Antibody mutations against a fatty acid kinase subunit A-like domain

The target is a fatty acid kinase subunit A-like C-terminal domain-containing protein from a marine sediment metagenome.

Target sequence: MTRAKSAVKSIEITRAVRSTQIKGLKIKKKQAIGLLDGDLVTAGDKTTDVLNQVLAKLNLDEAEVITIYQGADTKPAEAEKVSSTIREQHPQLQVEVVNGGQPHYHYIVSVE

Starting antibody Fv, with heavy (HC) and light (LC) chains each numbered sequentially: VH: QVQLKESGPGLVAPSQSLSITCTVSGFSLTRANVNWVRQPPGKGLEWLGMITKRGSAYYNSALKSRLSISKDNSKSQVFLKMNSLHTDDTARYYCAREWFSSPGYWGQGTTLTVSS VL: DIQMTQSPASLSASVGETVTITCRASGNIDIYVAWYQQKQGKSPQLLVYYLSNLADGVPSRFSGSGSGTQYSLKINSLQPEDFGSYYCQHLYTAHRTFGGGTKLEIK

The two are predicted to dock like this:
């Protein structure tokens, strides 16, 4: 039971609310940031690029399902392109897109 | 130890069909994707296709009409079939296991010569 | 389909030199590029995956870089064992096209 829970990876993509520096990363207000299991791992200009950088830290060949929770501020066409790109890159994955509607987090992604 | 070994007929006549078997050990075919790549003599690498851990196959679009990739998980074997052979299909044929989406573990390859 | 145009096709260099091999993709492939080394008579070996990550056992004198459509493999301080052929490959779609290759020869 606990092993199944600990195998799930969580990705969060949002924009910084203030300028700061965390673990050597200089982050500017409104810059896109990516978290993996709660840890800030990358930042960049576009939310989709930051998402791809976080995903690249995982060996998705071993994953079964990716669930993408689209935030309230994310355009449906962008989310559709993100999901189709992941399917093309990782044809072994089941990719699900859910309208999460969450504020502030452009994407919340679970990898199982 | 992850290992892959290709075996095939060696010499085949034009217009005939090819079947090459990739036998794997050290991992389960239900856990990894396997790619097929060929290399004509003195030339570069050409990606032929892949079969995913779930059993779906994807092909080089230029060769798709002649290719079939399948597997038998219980025998740890991946099969490459190619129909309507041409002399241009003469090459060394490799299978490779993916790692971070990349063919990371390669067999030694097997040579196919297509000649009348 | 995304094409990979690799250059140069061949390159002569001496031990101790630094060389750069480039690949140009026909479309944006982001970080989804890999590099391979193939010594004569041997199978290809993965050197770099996802743009800049070195595969296990690959010396730090190898480095991958690039963005958009322009990608490079750099080899610092060439060693005798580095001579052979090099290939790039995109991983951006299921049709994982290789570049045409670069033969690196001793001068």

All structures and binding effects here are computed, and none has been measured.

We begin with LC D30L/Y92M. LC Asp30 hydrogen-bonds to the target's Asn52 but lies near its Asp49, while LC Tyr92 rests on its Thr85. (Residues without a chain label belong to the target.) The variant is predicted to be affinity-enhancing and becomes the working design. Both new side chains only graze the target, and LC Tyr32 moves its hydrogen bond from Gln89 to Asn52. Relief of repulsion between the aspartates is a plausible cause, though neither mutation is tested alone.

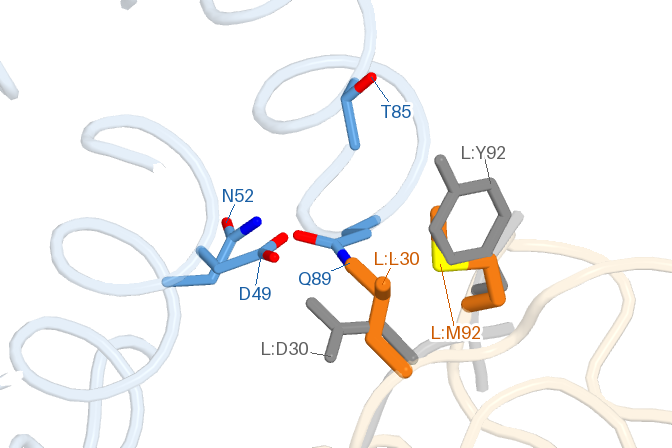
LC D30L/Y92M near Asp49, Asn52, Thr85 and Gln89, with old side chains gray, new ones orange and target residues blue. Throughout, dashed lines are the polar contacts of just the one model drawn; only those that persist from model to model count as bonds in the text.

Next, HC Y58T and LC Y50T replace tyrosines lying against Pro91 and Ala56, respectively. The binder may well bind less avidly, by prediction, so we drop the pair. LC Thr50 still meets Ala56, but HC Thr58 hardly reaches Pro91, and LC Ala94 loses its contacts with Glu88 and Pro91. Poorer coverage of the proline may be the cost.

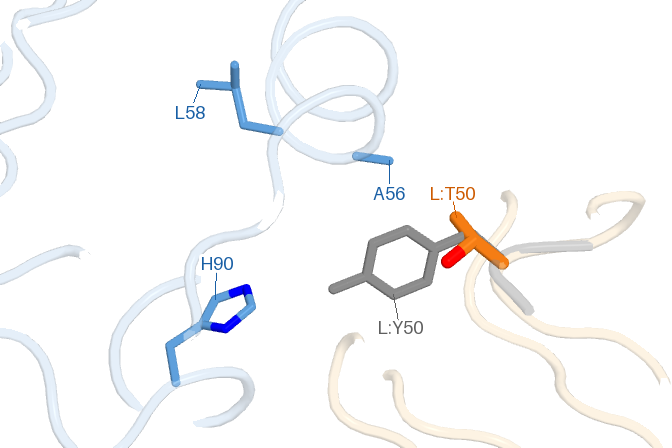
LC Y50T with Ala56, Leu58 and His90.

HC N33D and LC I31F/Y32I change an asparagine bonded to Gln92, an isoleucine skimming Asn52, Gln53 and Ala56, and the tyrosine spanning Asn52 and Gln89. Predicted affinity falls sharply relative to the working design. No reliable binding geometry emerges, so we cannot apportion blame.

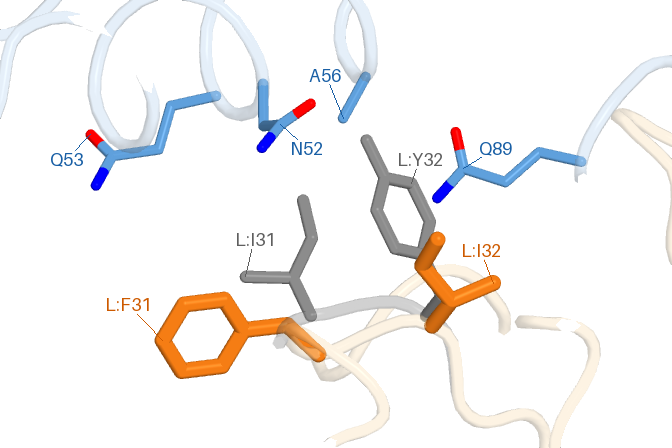
LC I31F/Y32I, laid onto the earlier pose, with Asn52, Gln53, Ala56 and Gln89.

Now consider HC K53R with LC Y32R/A94E. HC Lys53 forms a salt bridge with Glu64 and bonds to the backbone of Asp61 and Ala63. LC Tyr32 bonds to Asn52, and LC Ala94 touches Pro91 and the Glu88 backbone. The variant is predicted to be strongly affinity-lowering. Its placement is uncertain, but losing the tyrosine or adding acid beside Glu88 could each contribute.

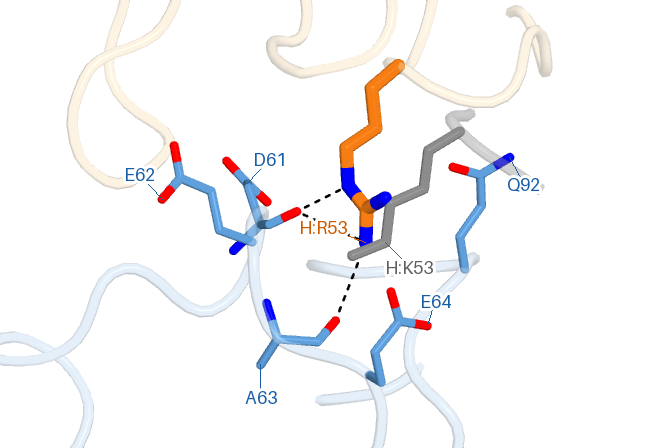
HC K53R with Asp61 through Glu64 and Gln92.

LC Y32L alters only the tyrosine between Asn52 and Gln89. The modelled binder may well bind far less avidly. Leucine keeps Gln89 but loses Asn52, and the HC salt bridges to Glu64 disappear too. The ring and hydroxyl probably help seat the whole antibody, consistent with both earlier replacements here.

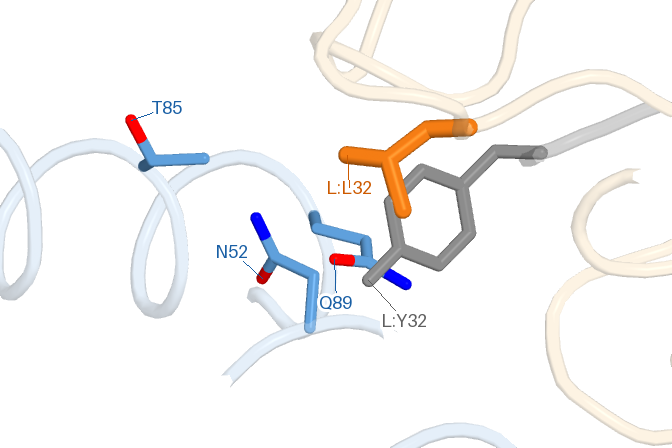
LC Y32L with Asn52, Thr85 and Gln89.

HC K53S removes the lysine paired with Glu64, while LC M92Y restores tyrosine where methionine brushes Thr85, Glu88 and Gln89. Predicted affinity stays about level, and the working design stands. HC Ser53 only grazes Gln92, and HC Arg54 also loses its bridge to Glu64. LC Tyr92 regains Thr85, and HC Arg31 meets Glu62. The salt bridges seem dispensable, unless these new contacts compensate.

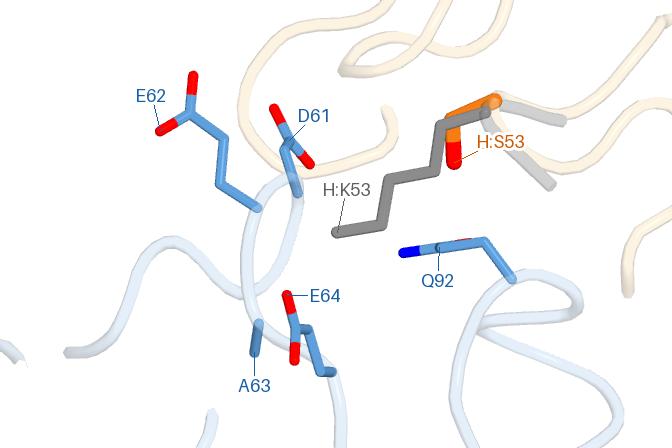
HC K53S with Asp61 through Glu64 and Gln92.

The next design is HC R54E/F100L with LC L91I. HC Arg54 pairs with Glu64, HC Phe100 covers Leu58 and Asn59, and LC Leu91 lightly touches Gln89. The variant is predicted to be strongly affinity-lowering. No dependable complex is obtained, though a glutamate facing Glu64 suggests repulsion.

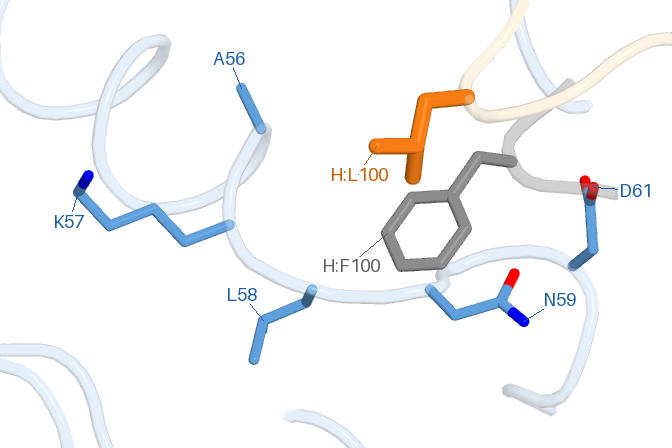
HC F100L with Ala56 through Asn59 and Asp61.

HC F100L alone replaces that phenylalanine, whose backbone also bonds to Asn59 and Asp61. The binder is expected to bind much as before, and we keep the working design. Leucine retains the packing on Asn59 and the bond to Asp61. The ring thus appears optional, which points to HC R54E or LC L91I in the previous design.

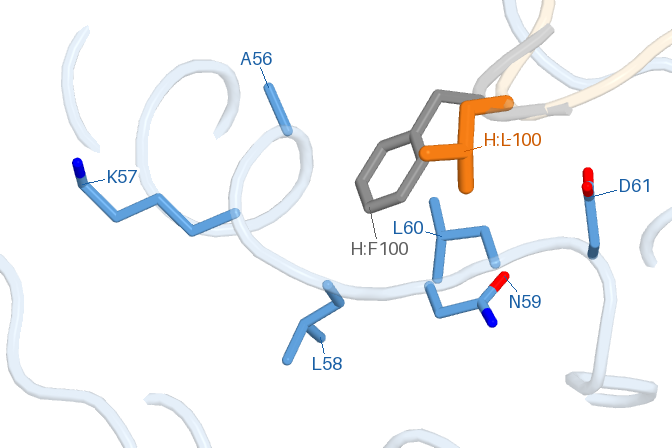
HC F100L with Ala56 through Asp61.

HC S101L and LC L91N change a serine whose backbone bonds to Asp61 and the leucine near Gln89. Computed affinity falls steeply. The model cannot place the antibody with confidence. Crowding near Asp61 is possible, as is disturbed packing around LC position 91.

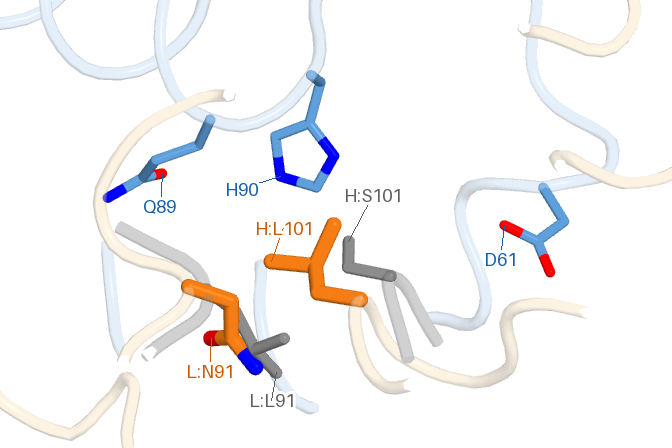
HC S101L and LC L91N with Asp61, Gln89 and His90.

LC R96Y replaces an arginine that hydrogen-bonds to the Gln89 backbone. The variant is predicted to be strongly affinity-lowering, and no convincing pose remains. Gln89 ends a helix, where exposed carbonyls welcome a positive hydrogen-bond donor, a role tyrosine probably cannot fill.

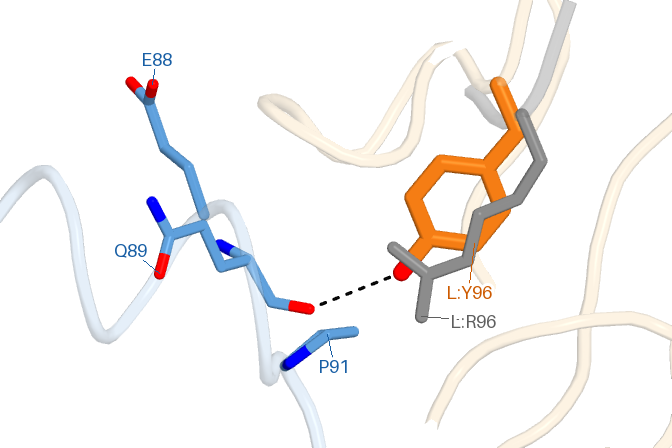
LC R96Y with Glu88, Gln89 and Pro91.

LC I31G removes the side chain skimming Asn52, Gln53 and Ala56. The modelled binder may well bind just as before, and the mutation is not kept. Glycine makes no lasting contact, and LC Tyr32 loses its bond to Asn52. Neither interaction seems essential, so that tyrosine likely offers more than one hydrogen bond.

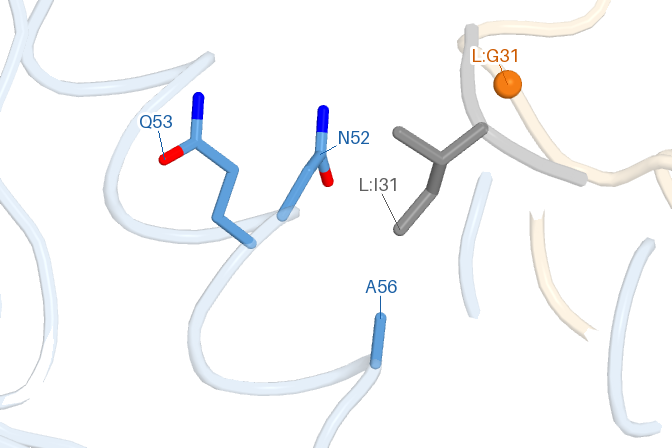
LC I31G with Asn52, Gln53 and Ala56.

HC T52A shortens a threonine nestled against Pro91 and Gln92. Predicted affinity falls sharply. Alanine scarcely reaches Gln92, and contacts with Asn52, Asn59 and Pro91 lapse elsewhere. The threonine's bulk probably steadies the interface.

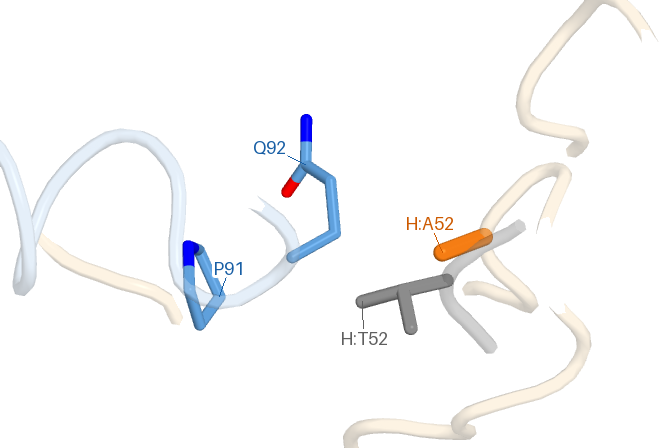
HC T52A with Pro91 and Gln92.

HC K53Y/S101K changes two residues that bond to Asp61. The variant is predicted to be strongly affinity-lowering, with no trustworthy pose. Both mutations add bulk near Asp61, so crowding may outweigh any attraction to the new lysine.

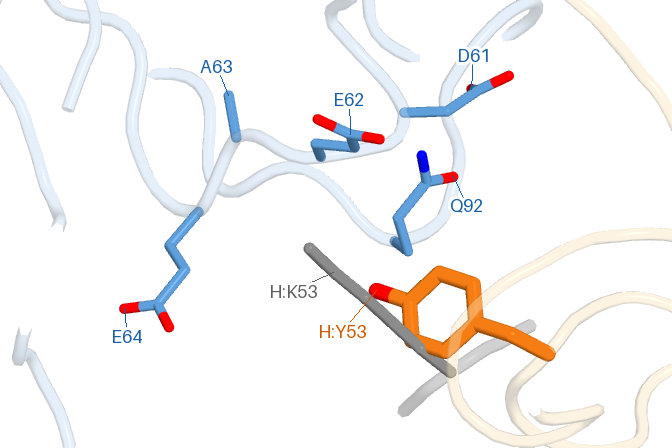
HC K53Y with Asp61 through Glu64 and Gln92.

Next comes HC E98S/F100Y with LC A94V. HC Glu98 sits near Asp61, HC Phe100 covers Leu58 and Asn59, and LC Ala94 meets Glu88 and Pro91. The binder may well bind more avidly, by prediction, and this becomes the working design. HC Ser98 hydrogen-bonds to Asp61, while the tyrosine and valine preserve their predecessors' contacts. Trading repulsion for a hydrogen bond is the likeliest explanation, although the three effects are not separated.

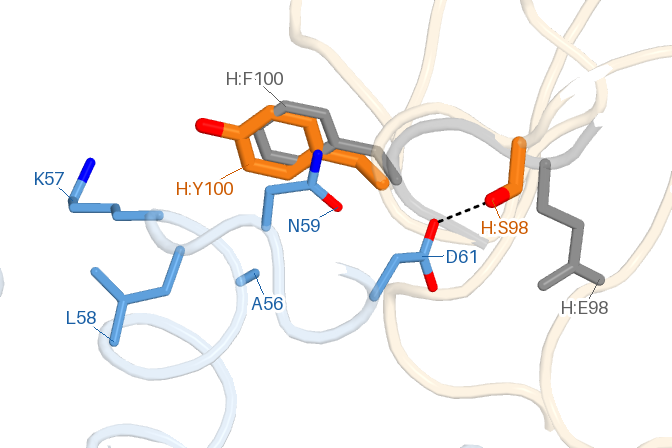
HC E98S/F100Y with Ala56 through Asn59 and Asp61.

HC T30S/T52V changes one threonine without steady target contact and another lying against Gln92. Predicted affinity stays roughly level, so neither is adopted. The serine remains out of contact, and valine still packs against Gln92. Given the alanine result, branched shape appears to matter more at HC position 52 than the hydroxyl.

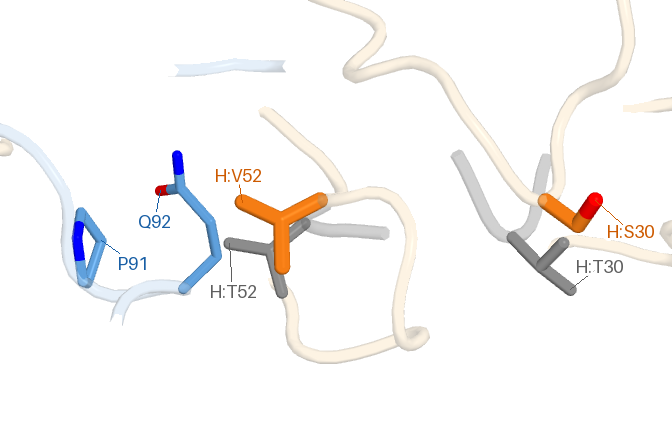
HC T30S/T52V with Pro91 and Gln92.

HC S56K and LC I29L alter residues with no persistent target contact. The variant is predicted to be affinity-preserving, and the working design stands. Neither new side chain engages the target, and shifts in neighboring contacts apparently balance out.

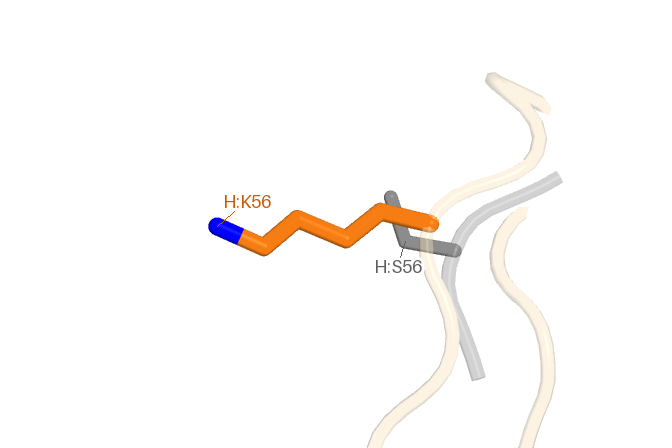
HC S56K, with no target residue close enough to draw.

LC L51A shortens another residue without steady target contact. The modelled binder may well bind more avidly, and we keep the mutation. Alanine makes no contact either, but LC Tyr32 moves its hydrogen bond from Asn52 to His90, and the LC Leu30 backbone takes up Asn52. The effect seems indirect, perhaps letting the neighboring loop settle.

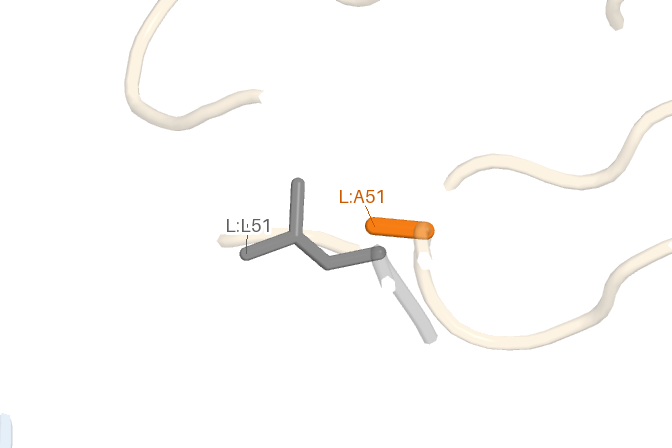
LC L51A, with no target residue close enough to draw.

The best design carries HC E98S/F100Y and LC D30L/L51A/Y92M/A94V. It has a confidently modelled interface and is predicted to bind far better than the start.

Final sequence: VH: QVQLKESGPGLVAPSQSLSITCTVSGFSLTRANVNWVRQPPGKGLEWLGMITKRGSAYYNSALKSRLSISKDNSKSQVFLKMNSLHTDDTARYYCARSWYSSPGYWGQGTTLTVSS VL: DIQMTQSPASLSASVGETVTITCRASGNILIYVAWYQQKQGKSPQLLVYYASNLADGVPSRFSGSGSGTQYSLKINSLQPEDFGSYYCQHLMTVHRTFGGGTKLEIK

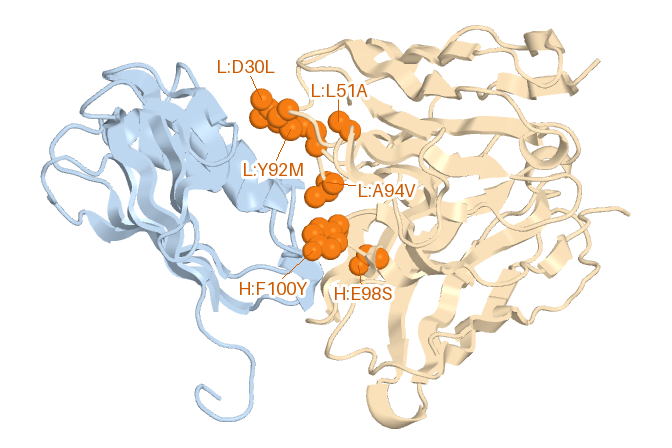
The final complex, with the target pale blue, the binder pale orange and mutated side chains as orange spheres.

For this target, the predictions favor a firm hold on the stretch from Glu88 to Gln92. That means tyrosine at LC 32, arginine at LC 96 and a small branched residue at HC 52, with weaker evidence for tyrosine at HC 58 and valine at LC 94. Around Leu58 to Asp61, they favor backbone hydrogen bonds from the third HC binding loop, small polar residues at HC 98 and 101, and an aromatic residue or leucine at HC 100. Away from direct contact, they prefer alanine to leucine at LC 51.

Combined mutations suggest avoiding acidic side chains facing Asp49, Asp61, Glu64 or Glu88, added bulk at HC 53 and 101, and changes to LC Leu91. Salt bridges to Glu64 appear less important than avoiding repulsion and preserving the fit around Gln89 and Gln92.